Target, an RNA polymerase sigma-70 region 2 domain-containing protein from Sorangium cellulosum: MQTRRRKTAAVPERSTPKHPAIRIPVERILAERRWIAARVASGGVPRRDREDVVQAVIVAAWMAVEADRYRPDPSIAPRRALLGWLFGIVWRKVGHHVNRAWVRREIPMADPWSARPS

Starting design, a 93-residue minibinder: SKSAKQIKKLLKSLEESKGKKEVELKVPFSNNKTYLVIKGKGKLDDDLLKELRKEVEEVVKKNGGKESFIEVLVKVFKFLKKNLSEVRIELIN

The two are predicted to dock like this:
Amino acid sequence: MQTRRRKTAAVPERSTPKHPAIRIPVERILAERRWIAARVASGGVPRRDREDVVQAVIVAAWMAVEADRYRPDPSIAPRRALLGWLFGIVWRKVGHHVNRAWVRREIPMADPWSARPS
Amino acid sequence: SKSAKQIKKLLKSLEESKGKKEVELKVPFSNNKTYLVIKGKGKLDDDLLKELRKEVEEVVKKNGGKESFIEVLVKVFKFLKKNLSEVRIELIN
């Protein structure tokens, strides 16, 4: 939907249209559990933590749909639009997980080391 | 399993809501820094709780007794929306 560059004009600027929110049943999100788990694994989440991260992704998606934040581009095939949207959520949850202090202690180059040694 | 522990906590929260005029289910979620909370107005009497527990047991049985917290959560949420008013779900830090 957001593929066009804003045109320069002397009149009101063209606004980016928003697609309508749709309510998909949570079962539709659950049907993608294996796909989600594969993406969580590919993001580097340790095996012992993957169930938690997958669960967090599914609940975040469900709550976003309940809050009318799922607005797929109607020109994109429904499953492709859903997976693209879910990937954004996966990316955020995986990033948050990997950056937590517990995970940083597993990679002992803590922030003092990355602040440029003298 | 983590799902089994989360289901037990959800069911315990349901029992603690019995007989009150409002329902508040609170379950530690993710890394225990957040809580998943379902709220609703209305009373869960013994008959409703028995029916809900039966539906939860069927979901757990269908999944072979594992990895079913989200499906249980959805079942509970839908049951509460059907039987109570102003039912909502929140994530709280």

The site lies on the target's helices, where hydrophobic V26, L30, A56, I58, V59, W62 and M63 are joined by acidic E27, E51, D52 and E66, basic R33 and R100, and polar Q55 and H97. All structures and binding effects here are computed rather than measured. Below, residues belong to the binder unless identified as the target's.

## Trial 1

Problem: What do E71->K and L73->I do in helix 3?

Solution: Predicted affinity is far lower than for the starting design. Originally, E71 grazes target L30 and L73 rests against target W62. The variant cannot be placed reliably, so the effects of reversing a charge and adding a branch near the backbone remain unresolved.

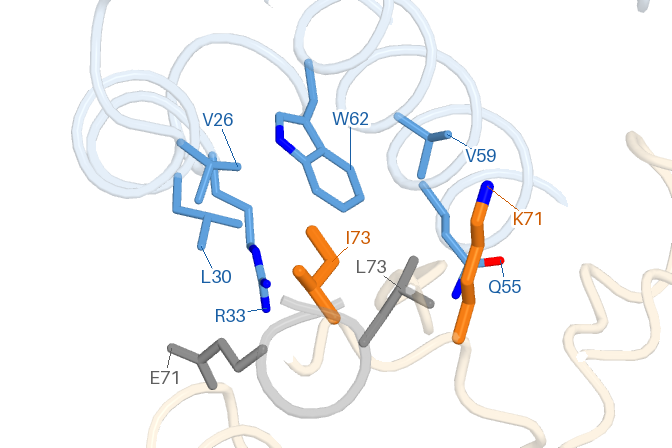
E71->K and L73->I overlaid on the earlier pose near target L30, R33 and W62, with old side chains gray, new ones orange and target residues blue. The close-ups each come from a single predicted structure, whose polar contacts are dashed; only those that persist from model to model count as bonds in the text.

## Trial 2

Problem: How do I70->V and L73->W in helix 3 fare with L91->Y in strand 3?

Solution: Computed binding goes down sharply. The original residues meet target L30, Q55, I58, W62 and M63, while the variant finds no dependable pose. Shrinking one side chain and enlarging two may spoil the fit to this mostly hydrophobic surface.

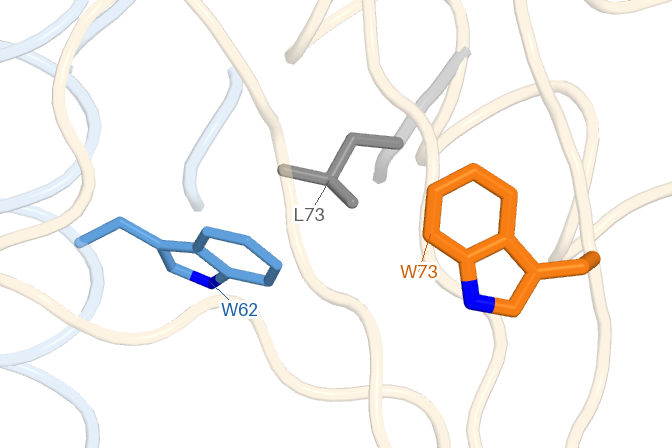
L73->W overlaid on the earlier pose beside target W62.

## Trial 3

Problem: What follows from K2->R in helix 1 and S30->F in the loop after strand 1?

Solution: The pair outperforms the start in silico and becomes the best design so far. The salt bridge from position 2 moves from target D52 to target E51. Where S30 only brushes target D52, F30 makes a backbone hydrogen bond, perhaps by reshaping the loop. Either change could supply the gain, which comes despite F29 leaving target V59 and K78 losing its salt bridge to target E27.

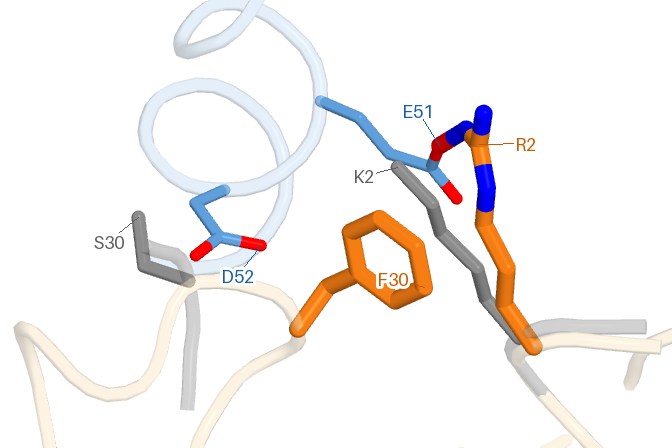
K2->R and S30->F with target E51 and D52.

## Trial 4

Problem: What if the reversal F30->S accompanies another loop change, S85->G?

Solution: This is predicted to weaken binding relative to the trial 3 design. The backbone hydrogen bond to target D52 disappears, which suggests F30 is useful. Position 85 has no lasting contact either way, though glycine's flexibility could also contribute.

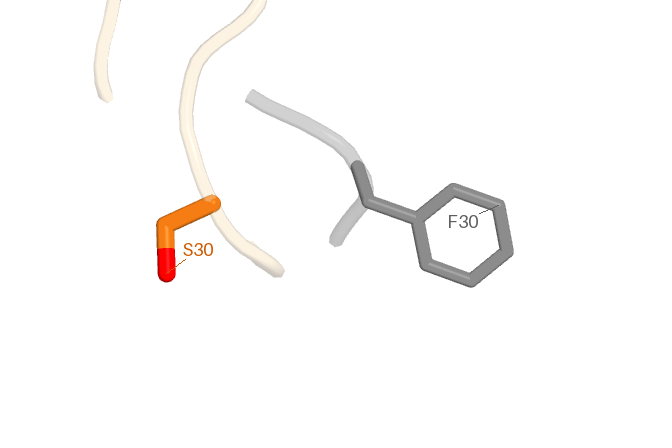
F30->S, with no target residue near enough to draw.

## Trial 5

Problem: What does E71->Y do alone in helix 3?

Solution: Predicted affinity is much lower. E71 lies against target L30, close to the like charge of target E27, whereas tyrosine merely skims target R33. Losing the acid near that arginine may cost more than relieving the repulsion gains.

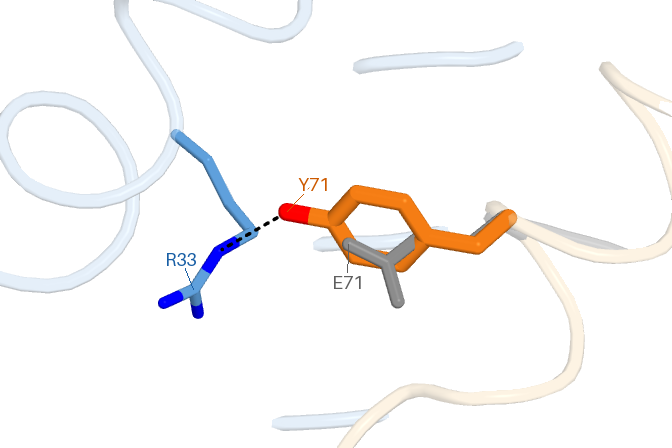
E71->Y beside target R33.

## Trial 6

Problem: How do the loop changes N31->R, N32->Y and N93->T affect the design?

Solution: Computed binding goes down. Y32 gains contact with target R100, but position 31 loses its backbone hydrogen bond to target D52. Position 93 gives up a faint touch on target H96, and L91 leaves target M63. These losses plausibly outweigh the new contact.

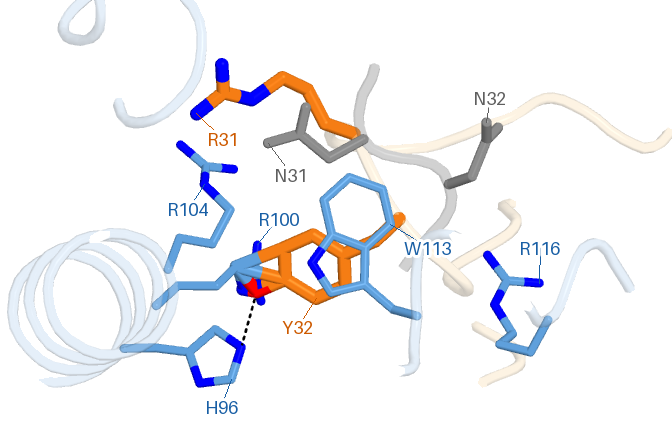
N32->Y and N31->R near target H96, R100 and R104.

## Trial 7

Problem: What comes of combining F29->L in strand 1, N32->F in the following loop and K78->R in helix 3?

Solution: The combination underperforms in silico. F32 reaches target A56 and R78 pairs with target E27, but position 29 trades target Q55 and A56 for target V59. Leucine may cover this helix less well than an aromatic ring, although its effect is not isolated.

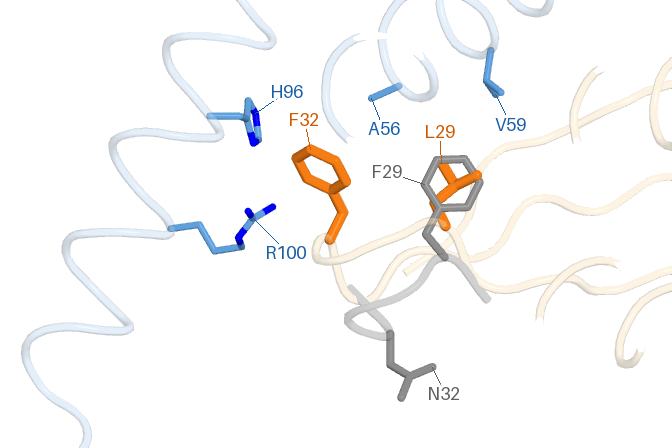
F29->L and N32->F with target A56, V59, H96 and R100.

## Trial 8

Problem: What happens with the single loop change N31->E?

Solution: It is predicted to weaken binding greatly. The backbone hydrogen bond to target D52 gives way to a glancing contact with target R100, and the binder sits differently. An acid may be repelled by target D52.

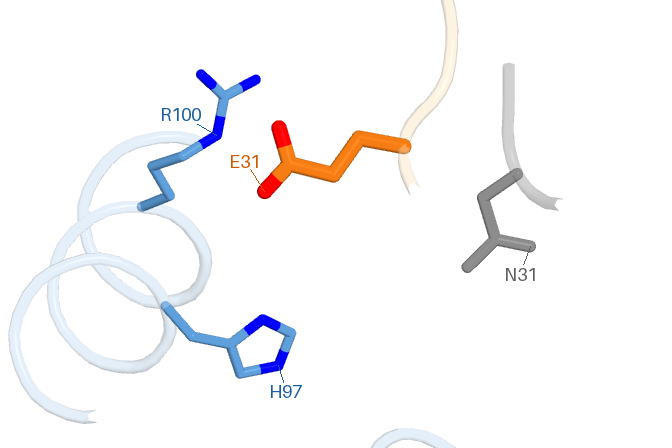
N31->E near target H97 and R100.

## Trial 9

Problem: How do F29->D and F30->E behave where strand 1 meets the loop?

Solution: Predicted affinity is far lower. Beforehand, F29 covers target Q55 and A56, and the F30 backbone bonds to target D52. The variant has no trustworthy pose, but replacing two rings with acids probably removes packing and adds repulsion.

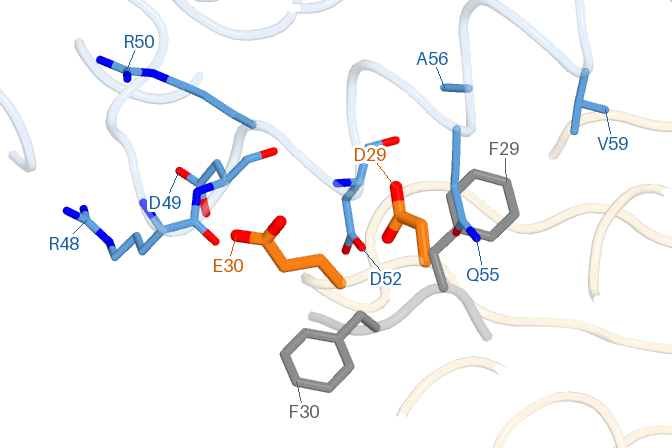
F29->D and F30->E overlaid on the earlier pose near target D52, Q55, A56 and V59.

## Trial 10

Problem: What about a small, neutral loop residue, N31->S?

Solution: Computed binding goes down. Serine only grazes target R100 and, like arginine and glutamate, loses the backbone hydrogen bond to target D52. Charge alone cannot explain all three, so asparagine may support a particular loop shape.

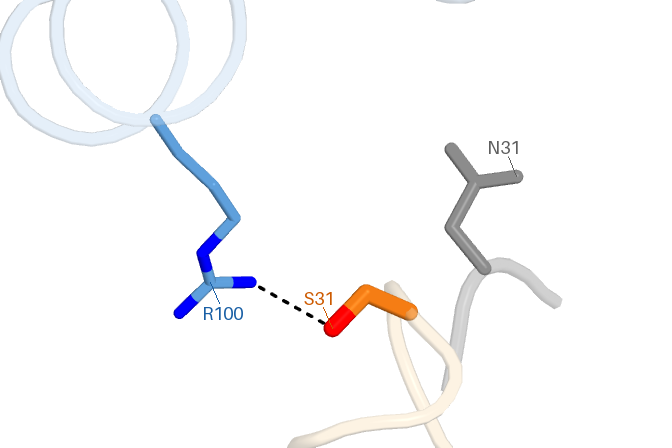
N31->S beside target R100.

## Trial 11

Problem: What is the effect of K33->N in strand 2, E71->F in helix 3 and N93->H at the chain's end?

Solution: The variant underperforms by a wide margin in silico. F71 keeps contact with target L30 and adds target R33, but the pose shifts. Neither N33 nor H93 holds a contact. As with tyrosine, a ring may be a poor substitute for the acid at position 71.

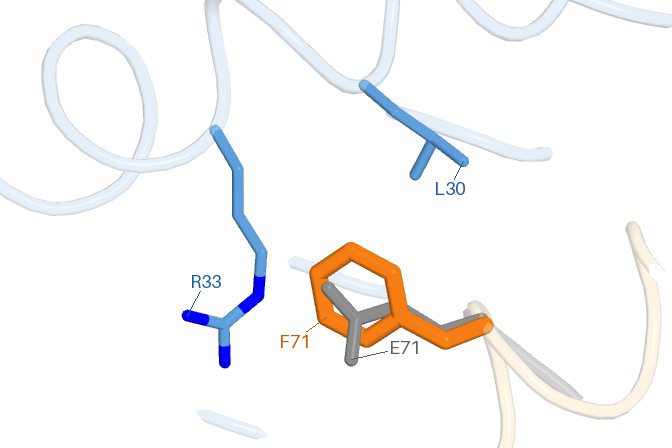
E71->F with target L30 and R33.

## Trial 12

Problem: How does the design respond to Q6->L in helix 1 and L73->V in helix 3?

Solution: Predicted affinity is much lower. Leucine cannot keep the hydrogen bond from Q6 to target Q55. Position 73 goes from brushing target V59 to resting on target W62, but valine generally suits helices less well than leucine. Either change could be responsible.

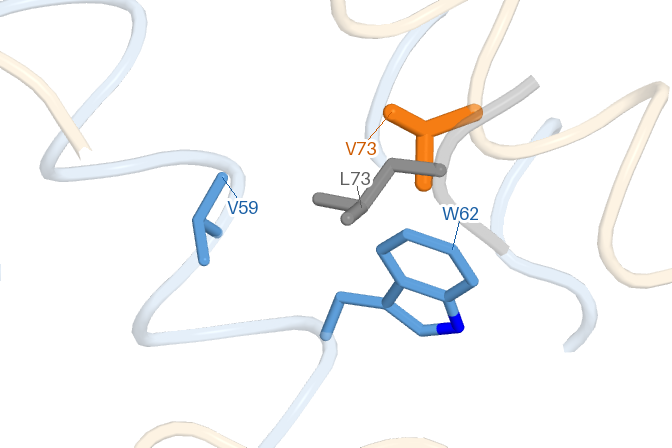
L73->V with target V59 and W62.

## Trial 13

Problem: What do I70->L in helix 3 and I89->L and L91->E in strand 3 do together?

Solution: They are predicted to strengthen binding, and join the trial 3 changes in the best design so far. L70 keeps target L30 and I58 while exchanging target V59 for target Q55. L89 retains target W62 but leaves target M63, and E91 retains target M63 but leaves target V59 and A60. Elsewhere, E71 moves off target L30 to form a salt bridge with target R33, K78 pairs with target E27, and F29 regains target V59. The gain may reflect this overall reseating, and no single change can take the credit.

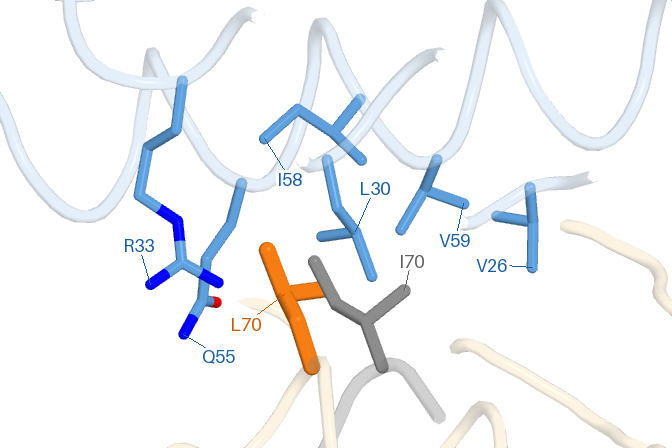
I70->L among target L30, Q55, I58 and V59.

## Trial 14

Problem: What does F77->S do in helix 3?

Solution: Computed binding goes up, making this the best design so far. Both the large ring and the small polar serine lie against target W62, so the contacts do not explain the gain.

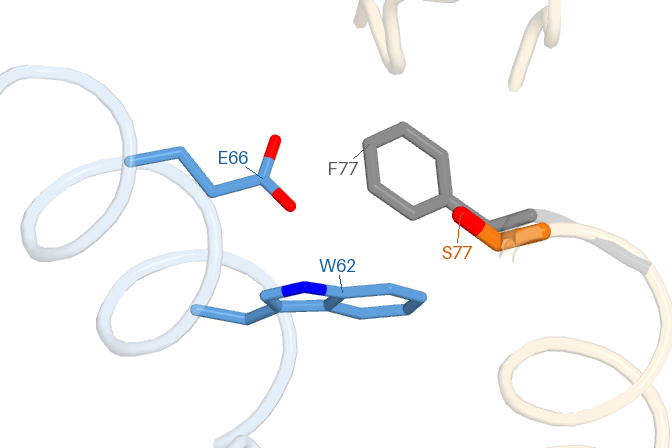
F77->S with target W62 and E66.

## Trial 15

Problem: How does E71->Y fare in this version of helix 3?

Solution: Predicted affinity is far lower than for the trial 14 design. Tyrosine settles against target L30, and F30 and E67 gain packing, but the salt bridge to target R33 is gone. That charge pair appears to be worth more than the added packing.

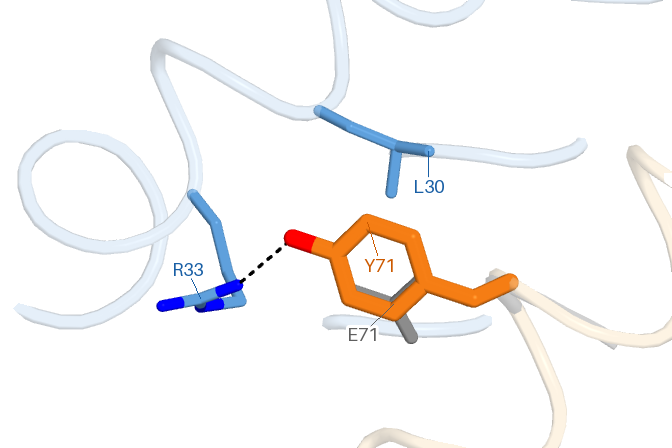
E71->Y with target L30 and R33.

## Trial 16

Problem: What results from S3->T in helix 1 and E90->R in strand 3?

Solution: Computed binding goes down steeply. Position 3 loses a light touch on target E51, while position 90 skims target M63 before and after. These small differences explain little, but E71 also loses its salt bridge to target R33, a possible indirect cause.

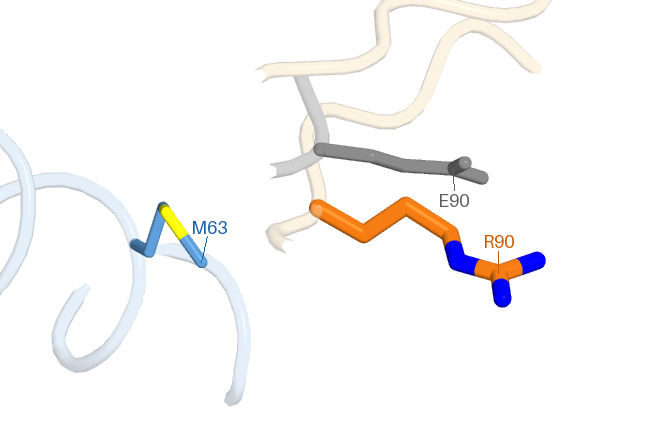
E90->R beside target M63.

## The final design

The overall best is the trial 14 design, carrying K2->R, S30->F, I70->L, F77->S, I89->L and L91->E. Its modelled interface is confident, and its predicted affinity is far higher than at the start.

Final sequence: SRSAKQIKKLLKSLEESKGKKEVELKVPFFNNKTYLVIKGKGKLDDDLLKELRKEVEEVVKKNGGKESFLEVLVKVSKFLKKNLSEVRLEEIN

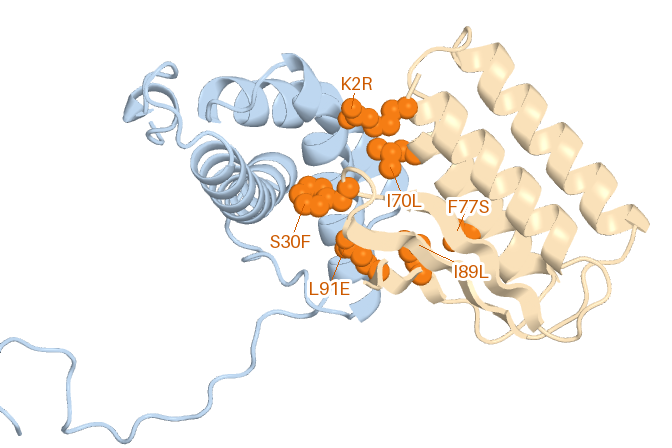
The final complex, with the target pale blue, the binder pale orange and side chains that differ from the start as orange spheres.

## What this target wants

The predictions favor a hydrophobic center, with aliphatic L70, L73, V74 and L89 covering target V26, L30, I58, W62 and M63, and aromatic F29 and F30 around target A56. At position 77, small serine is preferred to phenylalanine.

Around that center, they favor complementary polar groups. The best supported is an acid at position 71 facing target R33. The final model also pairs basic R2, K78 and K81 with target D52, E27 and E66 respectively, and Q6 hydrogen bonds to target Q55. Asparagine is preferred at position 31, possibly for loop shape.

The predictions disfavor rings at position 71 and acids at positions 29 to 31, near target D52. Replacing L73 with isoleucine, valine or tryptophan also looks risky, although each is tested only alongside other changes.